Fitting a minibinder to a Pichia UBC domain

An aspartate in a target loop marks one edge of this site, its negative charge set beside a helical surface of methionine, leucine, valine and tyrosines. The target is a UBC core domain-containing protein from Pichia, possibly just one domain of it, and the binder is a 69-residue miniprotein. All structures and binding outcomes here are computed predictions rather than measurements.

Target sequence: MSSAAHKRLLKEVHQTADPASLPDSIVSLHPRSESDLHNWVAVIHPSASSGSLYAAGYFRLLICVPPAYPLEPPQIRFDVDNPAGAGAGAKDPICRQIPHCNVDFKTGEICLDILKPDCWSPAWTLQTAVLAIVVLLDNQEPDSPLNVDMANLFRLDDQTAIRSVINYYVHRPV

Starting binder: DEIFKEYPESEKAYVGIFRIGYEENEKDEEVLEGYKKAIKEYVKKRFSHLSEEEQEEAIDILIDYFENQ

Predicted structure:
């Protein structure tokens, strides 16, 4: 089990090592430490050409890979705990508050079907999972919310409020 | 007050998100001013058909609601 996970993760390290090989919306995806392949960090930047409401933002994802990977999905959340936001670097500030129907505003927890054990496929990779989160940003599901207030705005179709909230937090990075 | 005679659920949700964000940012005064600016811009867009006086009344109502949560 851990040997199969380790072999798979080494393969994925090689596949993601060159940022130029990543989809445009994935700025980086790598293990947090060379000695620990079960904890990864990603930075995503949704494409402006997709019309994303989040297009101005950079978002950090924390990825915990279980011992039974790839038979079990990775556990992924937005990094909302950035007390070092002052030291996070000024060039590409990370947005730590993500107003989205399917993201817990306080914890960064993500509700996405493919990350659930029942819907996960061992054929998918960490890159596939991260890309699915990029897609989720543009495809909010108000019927299974982790953020009830955002879901209410979507159900009522108050586009002015939705754009106001997202724009505020995207342009006020950590 | 006629503007919000039927206070829509969307305005409540909108202010609520900002209230949670304000508390998660340790109630910083600069963050508070940013929320007030966002509320002002929201009202001017959402209620662009109203007079400037009516828009200012709506802004005051939403800011008061935010501050009294």
């Amino acid at each position: 089990m851990s040997s199969a996970a380790h072999k798979r993760l080494l393969k994925e390290v090689h596949q993601t090592a060159d940022p130029a090989s990543l989809p445009d919306s994935i700025v980086s995806l790598h293990p947090r430490s060379e000695s620990d392949l079960h904890n990864w960090v990603a930075v995503i930047h949704p494409s402006a050409s997709s019309g994303s409401l989040y297009a101005a933002g950079y978002f950090r994802l924390l990825i915990c890979v279980p011992p039974a990977y790839p038979l079990e999905p990775p556990q992924i959340r937005f990094d909302v705990d950035n007390p070092a936001g002052a030291g996070a670097g000024a060039k590409d500030p990370i947005c730590r508050q993500i107003p989205h129907c399917n993201v817990d505003f306080k914890t960064g927890e993500i509700c996405l079907d493919i990350l659930k054990p029942d819907c996960w496929s061992p054929a998918w990779t960490l890159q596939t999972a991260v890309l699915a989160i990029v897609v989720l940003l543009d495809n909010q599901e108000p019927d299974s919310p982790l953020n009830v207030d955002m879901a209410n705005l979507f159900r009522l179709d108050d586009q002015t409020a939705i754009r106001s909230v997202i724009n505020y937090y995207v342009h006020r990075p950590v | 007050d006629e503007i919000f005679k039927e206070y829509p659920e969307s305005e409540k949700a909108y202010v609520g998100i900002f209230r949670i964000g304000y508390e998660e940012n340790e109630k910083d005064e600069e963050v508070l001013e940013g929320y007030k600016k966002a509320i002002k811009e929201y009202v001017k867009k959402r209620f662009s058909h109203l007079s400037e006086e009516e828009q200012e009344e709506a802004i005051d109502i939403l800011i008061d609601y935010f501050e009294n949560q």

The binder meets the target with its second and third helices. Each mutant is built on and compared with the baseline, the best design so far.

We begin with N25D+Y42S. Binder N25 hydrogen-bonds to target R96 and Q97, while Y42, on the third helix, hydrogen-bonds to target D158 and rests against T160 and A161. This mutant is expected to be a much weaker binder, with no reliable placement on the target. Serine probably cannot span the gap the tyrosine fills, but either replacement could be responsible.

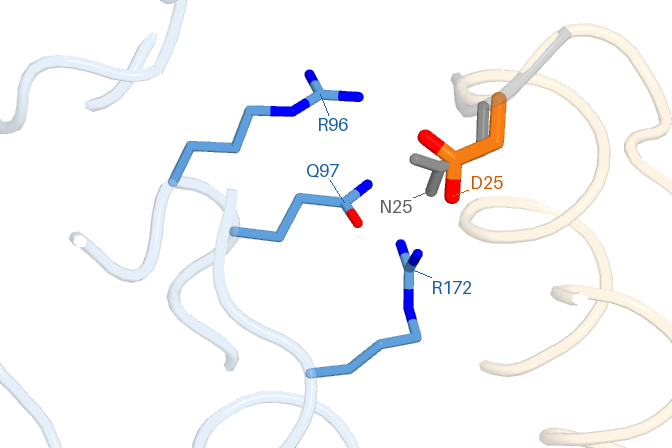
N25D laid onto the earlier design's pose near target R96, Q97 and R172, with the old side chain gray, the new one orange and target residues blue. Dashes in these pictures mark polar contacts in a single prediction; the description keeps to bonds found in a majority of the models.

S10W replaces a second-helix serine that touches and hydrogen-bonds to target D158. The prediction is a far weaker binder, again without a dependable pose. Tryptophan is probably too bulky this close to the loop.

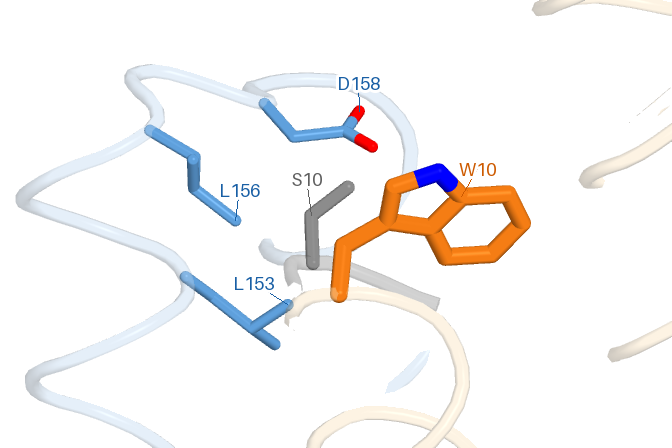
S10W with target L153, L156 and D158.

K45E reverses the charge of a third-helix lysine that only grazes target T160. The mutant is expected to be a stronger binder and becomes the baseline. E45 lies against T160 and forms a salt bridge with target R163, so the gain likely comes from offering that arginine an opposite charge.

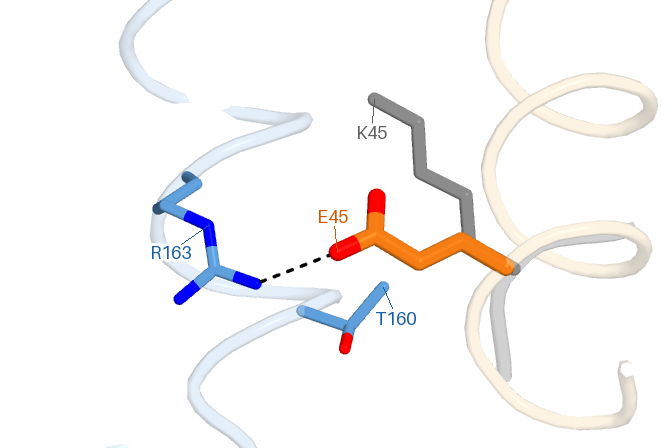
K45E with target T160 and R163.

In A13I+E24Q, both on the second helix, the alanine sits against target D149 and L153, and the glutamate just brushes R96, Q97 and K106. A weaker binder is expected. I13 keeps the same neighbors and Q24 hydrogen-bonds to Q97. Isoleucine may crowd its spot, or removing a negative charge near basic residues may cost something; the pair cannot tell us which.

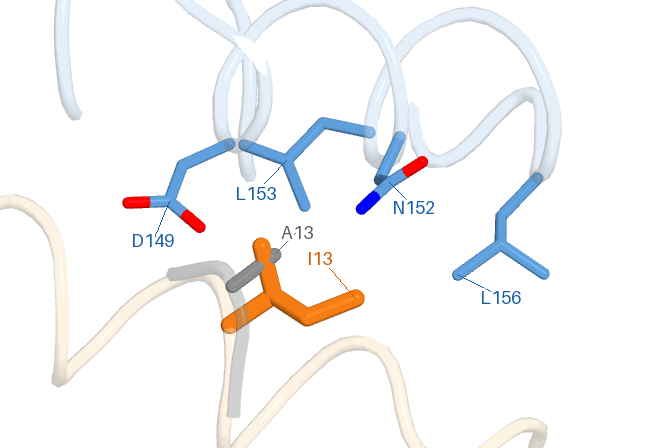
A13I with target D149, N152, L153 and L156.

Y14V replaces a second-helix tyrosine that lies across target A161, S164 and V165 and hydrogen-bonds to S164. We expect a much weaker binder. V14 touches L153, A161 and V165 but leaves S164, and despite some new contacts elsewhere, binder Y42 loses its bond to D158 and its contact with T160. The smaller side chain seems to let the interface shift.

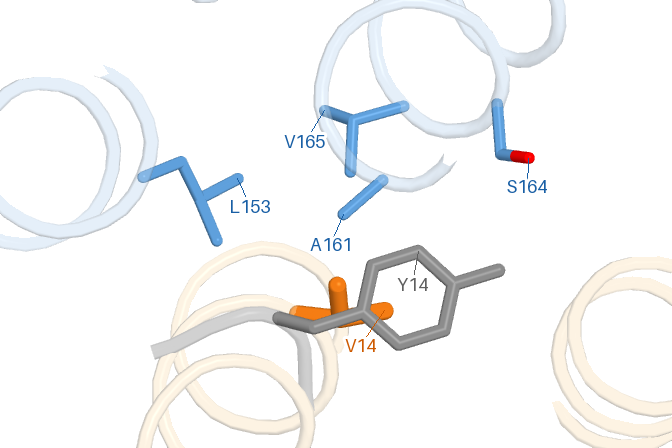
Y14V with target L153, A161, S164 and V165.

S10A+N25K changes the serine bonded to target D158 and the asparagine bonded to R96 and Q97. Predicted binding is about the same, so the baseline stays. A10 touches target L156, while K25 lies against Q97 and hydrogen-bonds to the V80 backbone, bringing its positive charge near R96. Binder E24 also settles against K106. The original hydrogen bonds appear replaceable, though gains and losses may be cancelling.

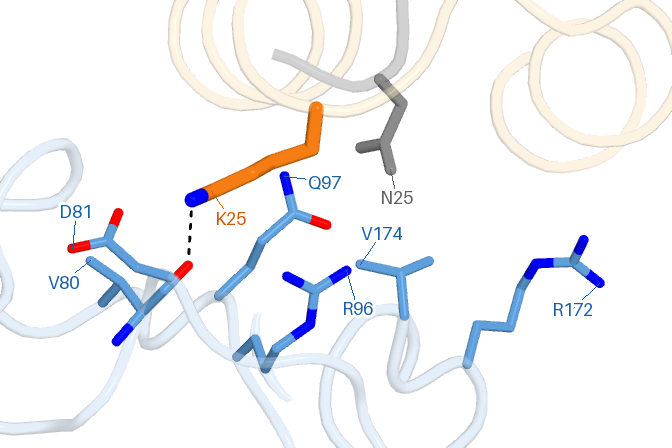
N25K with target V80, D81, R96, Q97, R172 and V174.

V31H alters a third-helix valine that rests on target R172. This one is expected to be a stronger binder, and it is carried forward. H31 sits against target Y168 and hydrogen-bonds to it, including through the backbone, while binder E24 gains contact with K106. A polar ring probably suits this edge because it can both pack and bond.

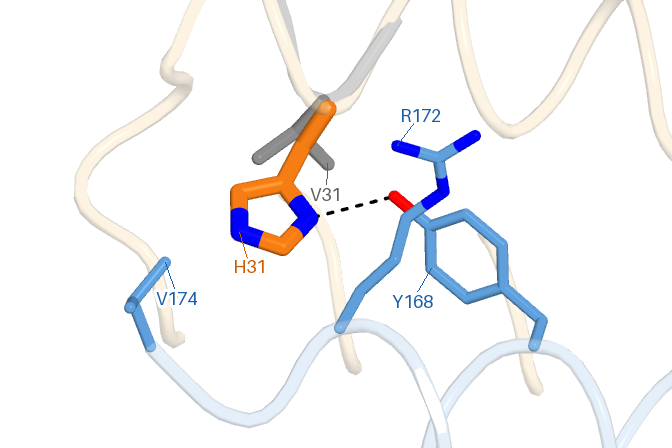
V31H with target Y168, R172 and V174.

Next is F18E+N25Q, on the second helix. Binder F18 nestles among target V165, Y168 and Y169, and N25 now hydrogen-bonds to Q97. The expectation is a much weaker binder, with no trustworthy pose. Burying a carboxylate in that hydrophobic patch is the likelier problem, although neither replacement is tested alone.

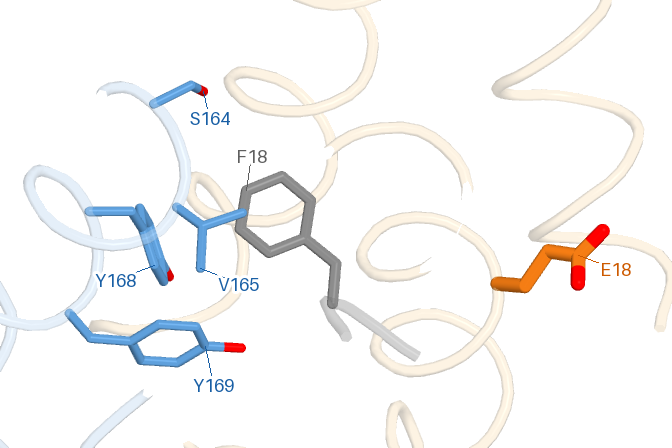
F18E laid onto the earlier design's pose, with target S164, V165, Y168 and Y169.

Y42I changes the tyrosine that covers target D158, T160 and A161 and hydrogen-bonds to D158. The result is predicted to be a far weaker binder, and its position is uncertain. Isoleucine, like the earlier serine, lacks tyrosine's ring and reach, which suggests that hydrophobicity alone is not enough here.

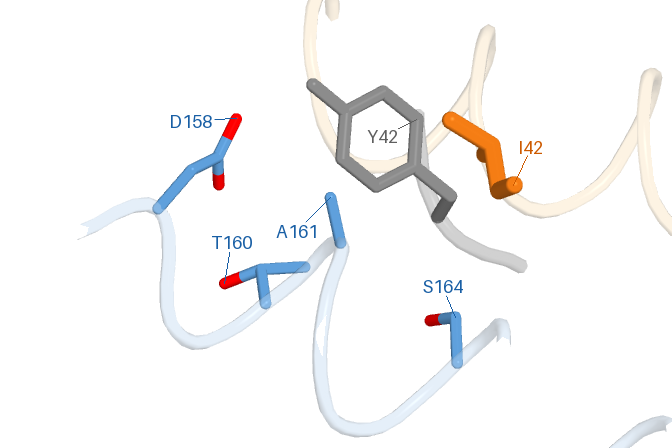
Y42I with target D158, T160, A161 and S164.

I17Y enlarges a second-helix isoleucine seated among target F105, D149, M150 and V165. It is expected to make a much weaker binder. Y17 keeps those neighbors and adds P99 and Y169, and binder H31 bonds to R172, but A13 loses D149 and F18 loses Y169. The ring probably overfills the hollow and displaces the residues around it.

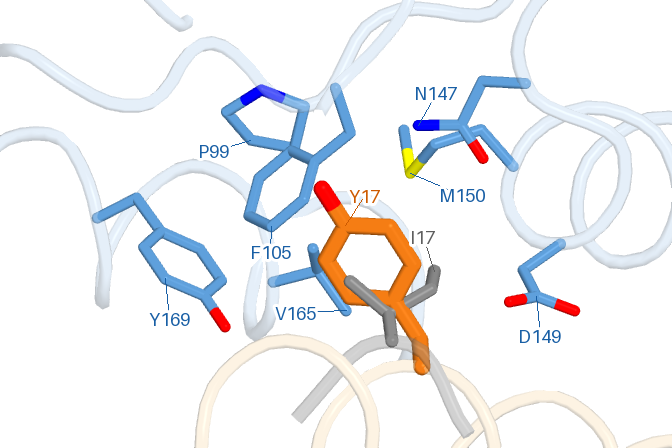
I17Y with target P99, F105, N147, D149, M150, V165 and Y169.

A13T+G16N takes the alanine against target D149 and L153 together with a glycine, one turn along, that hardly reaches D149. A weaker binder is the prediction. T13 keeps the alanine's contacts, N16 hydrogen-bonds to D149 and binder H31 touches R172, but I17 loses F105. Threonine branches close to the backbone, as isoleucine does, and may fit poorly, though N16 could also contribute.

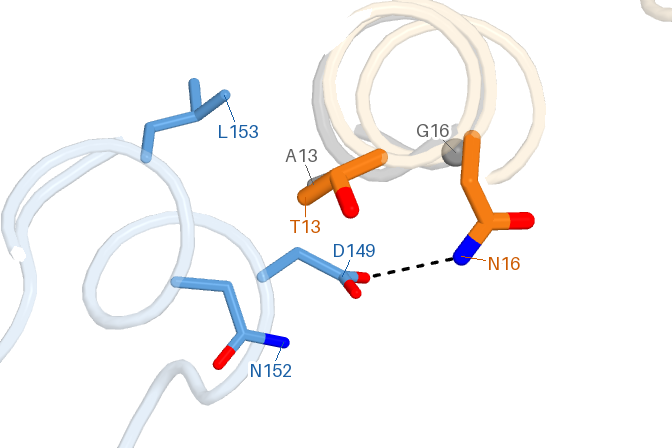
A13T+G16N with target D149, N152 and L153.

Y14F removes only the hydroxyl from the ring that covers target A161, S164 and V165 and bonds to S164. The mutant is expected to be a weaker binder. F14 keeps the packing without the hydrogen bond, and binder I17 loses F105. Since valine fares worse still, both ring and hydroxyl appear to matter.

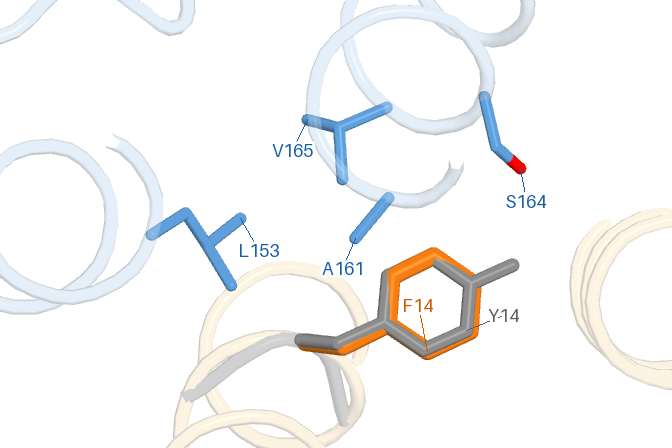
Y14F with target L153, A161, S164 and V165.

Y14R puts arginine in place of that same tyrosine over target A161, S164 and V165. Here we expect a much weaker binder, and no convincing pose emerges. A flexible, charged chain is probably a poor substitute for a flat ring on this largely nonpolar surface.

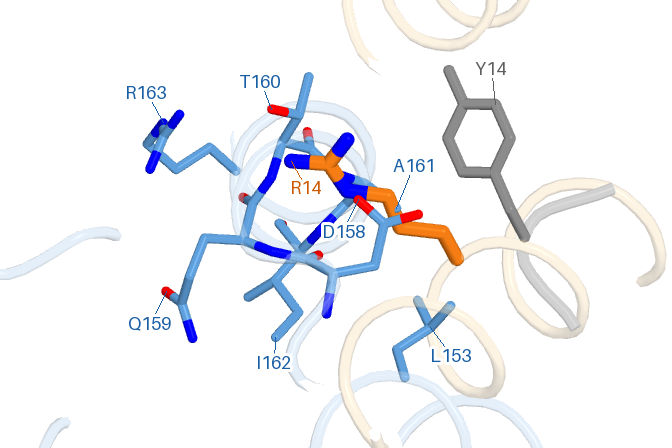
Y14R laid onto the earlier design's pose, with target L153 and the stretch from D158 to R163.

A13S+G16R returns to the alanine touching target D149 and L153 and the glycine at the fringe of D149. This pair is expected to give a stronger binder and becomes the baseline. S13 stays against D149 and hydrogen-bonds to target N152, while R16 lies against D149 and forms a salt bridge with it. Small size at one position and complementary charge at the other may both help, but their shares cannot be separated.

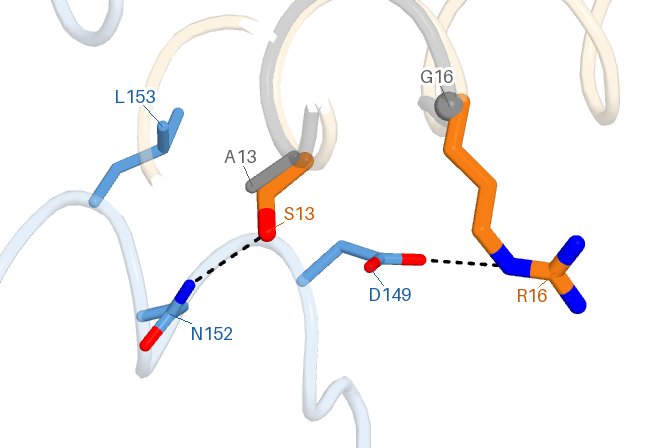
A13S+G16R with target D149, N152 and L153.

I17V trims a carbon from the isoleucine, which now contacts target F105, D149, M150, L153 and V165. The mutant is expected to be a weaker binder. V17 gains a backbone hydrogen bond involving Y169 but loses F105 and L153, the latter picked up by binder S13. Binder E24 and Y35 lose their bonds to R96 and Y169, and Y42 packs less on D158. Valine seems to underfill the hollow that tyrosine crowds.

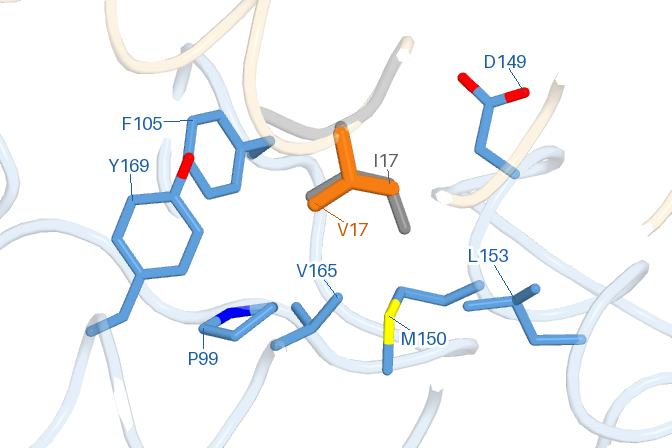
I17V with target P99, F105, D149, M150, L153, V165 and Y169.

The best design overall carries A13S+G16R+V31H+K45E. It is expected to be a much stronger binder than the start, and its interface is modelled with confidence.

Final binder: DEIFKEYPESEKSYVRIFRIGYEENEKDEEHLEGYKKAIKEYVKERFSHLSEEEQEEAIDILIDYFENQ

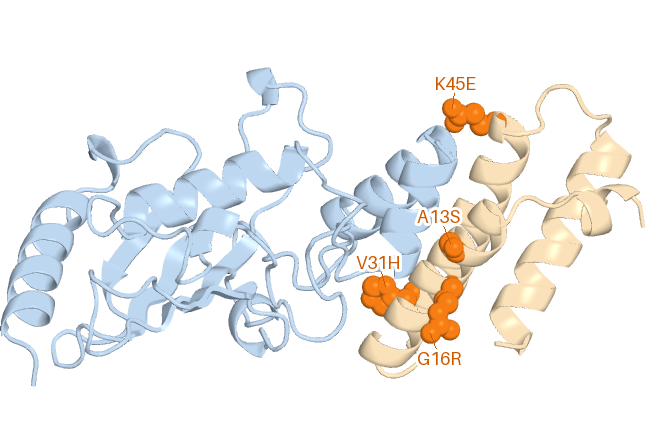
The final complex, with the target pale blue, the binder pale orange and side chains that differ from the start as orange spheres.

For this target, the predictions favor a closely fitted core: binder I17 among target F105, M150 and V165, Y14 bonded to S164, and Y42 reaching D158. Binder F18 against Y168 and Y169 probably belongs with them, on the evidence of a double mutant. Binder I20, Y35 and R46 also contact the target but are never varied.

Around that core, they favor complementary polar side chains: an acid at binder position 45 facing target R163, histidine at 31 against Y168, and serine at 13 together with arginine at 16 beside N152 and D149. They argue against bulk at 10, resizing 17, giving up the tyrosine at 14 or 42 and, more tentatively, branching at 13 or charge at 18.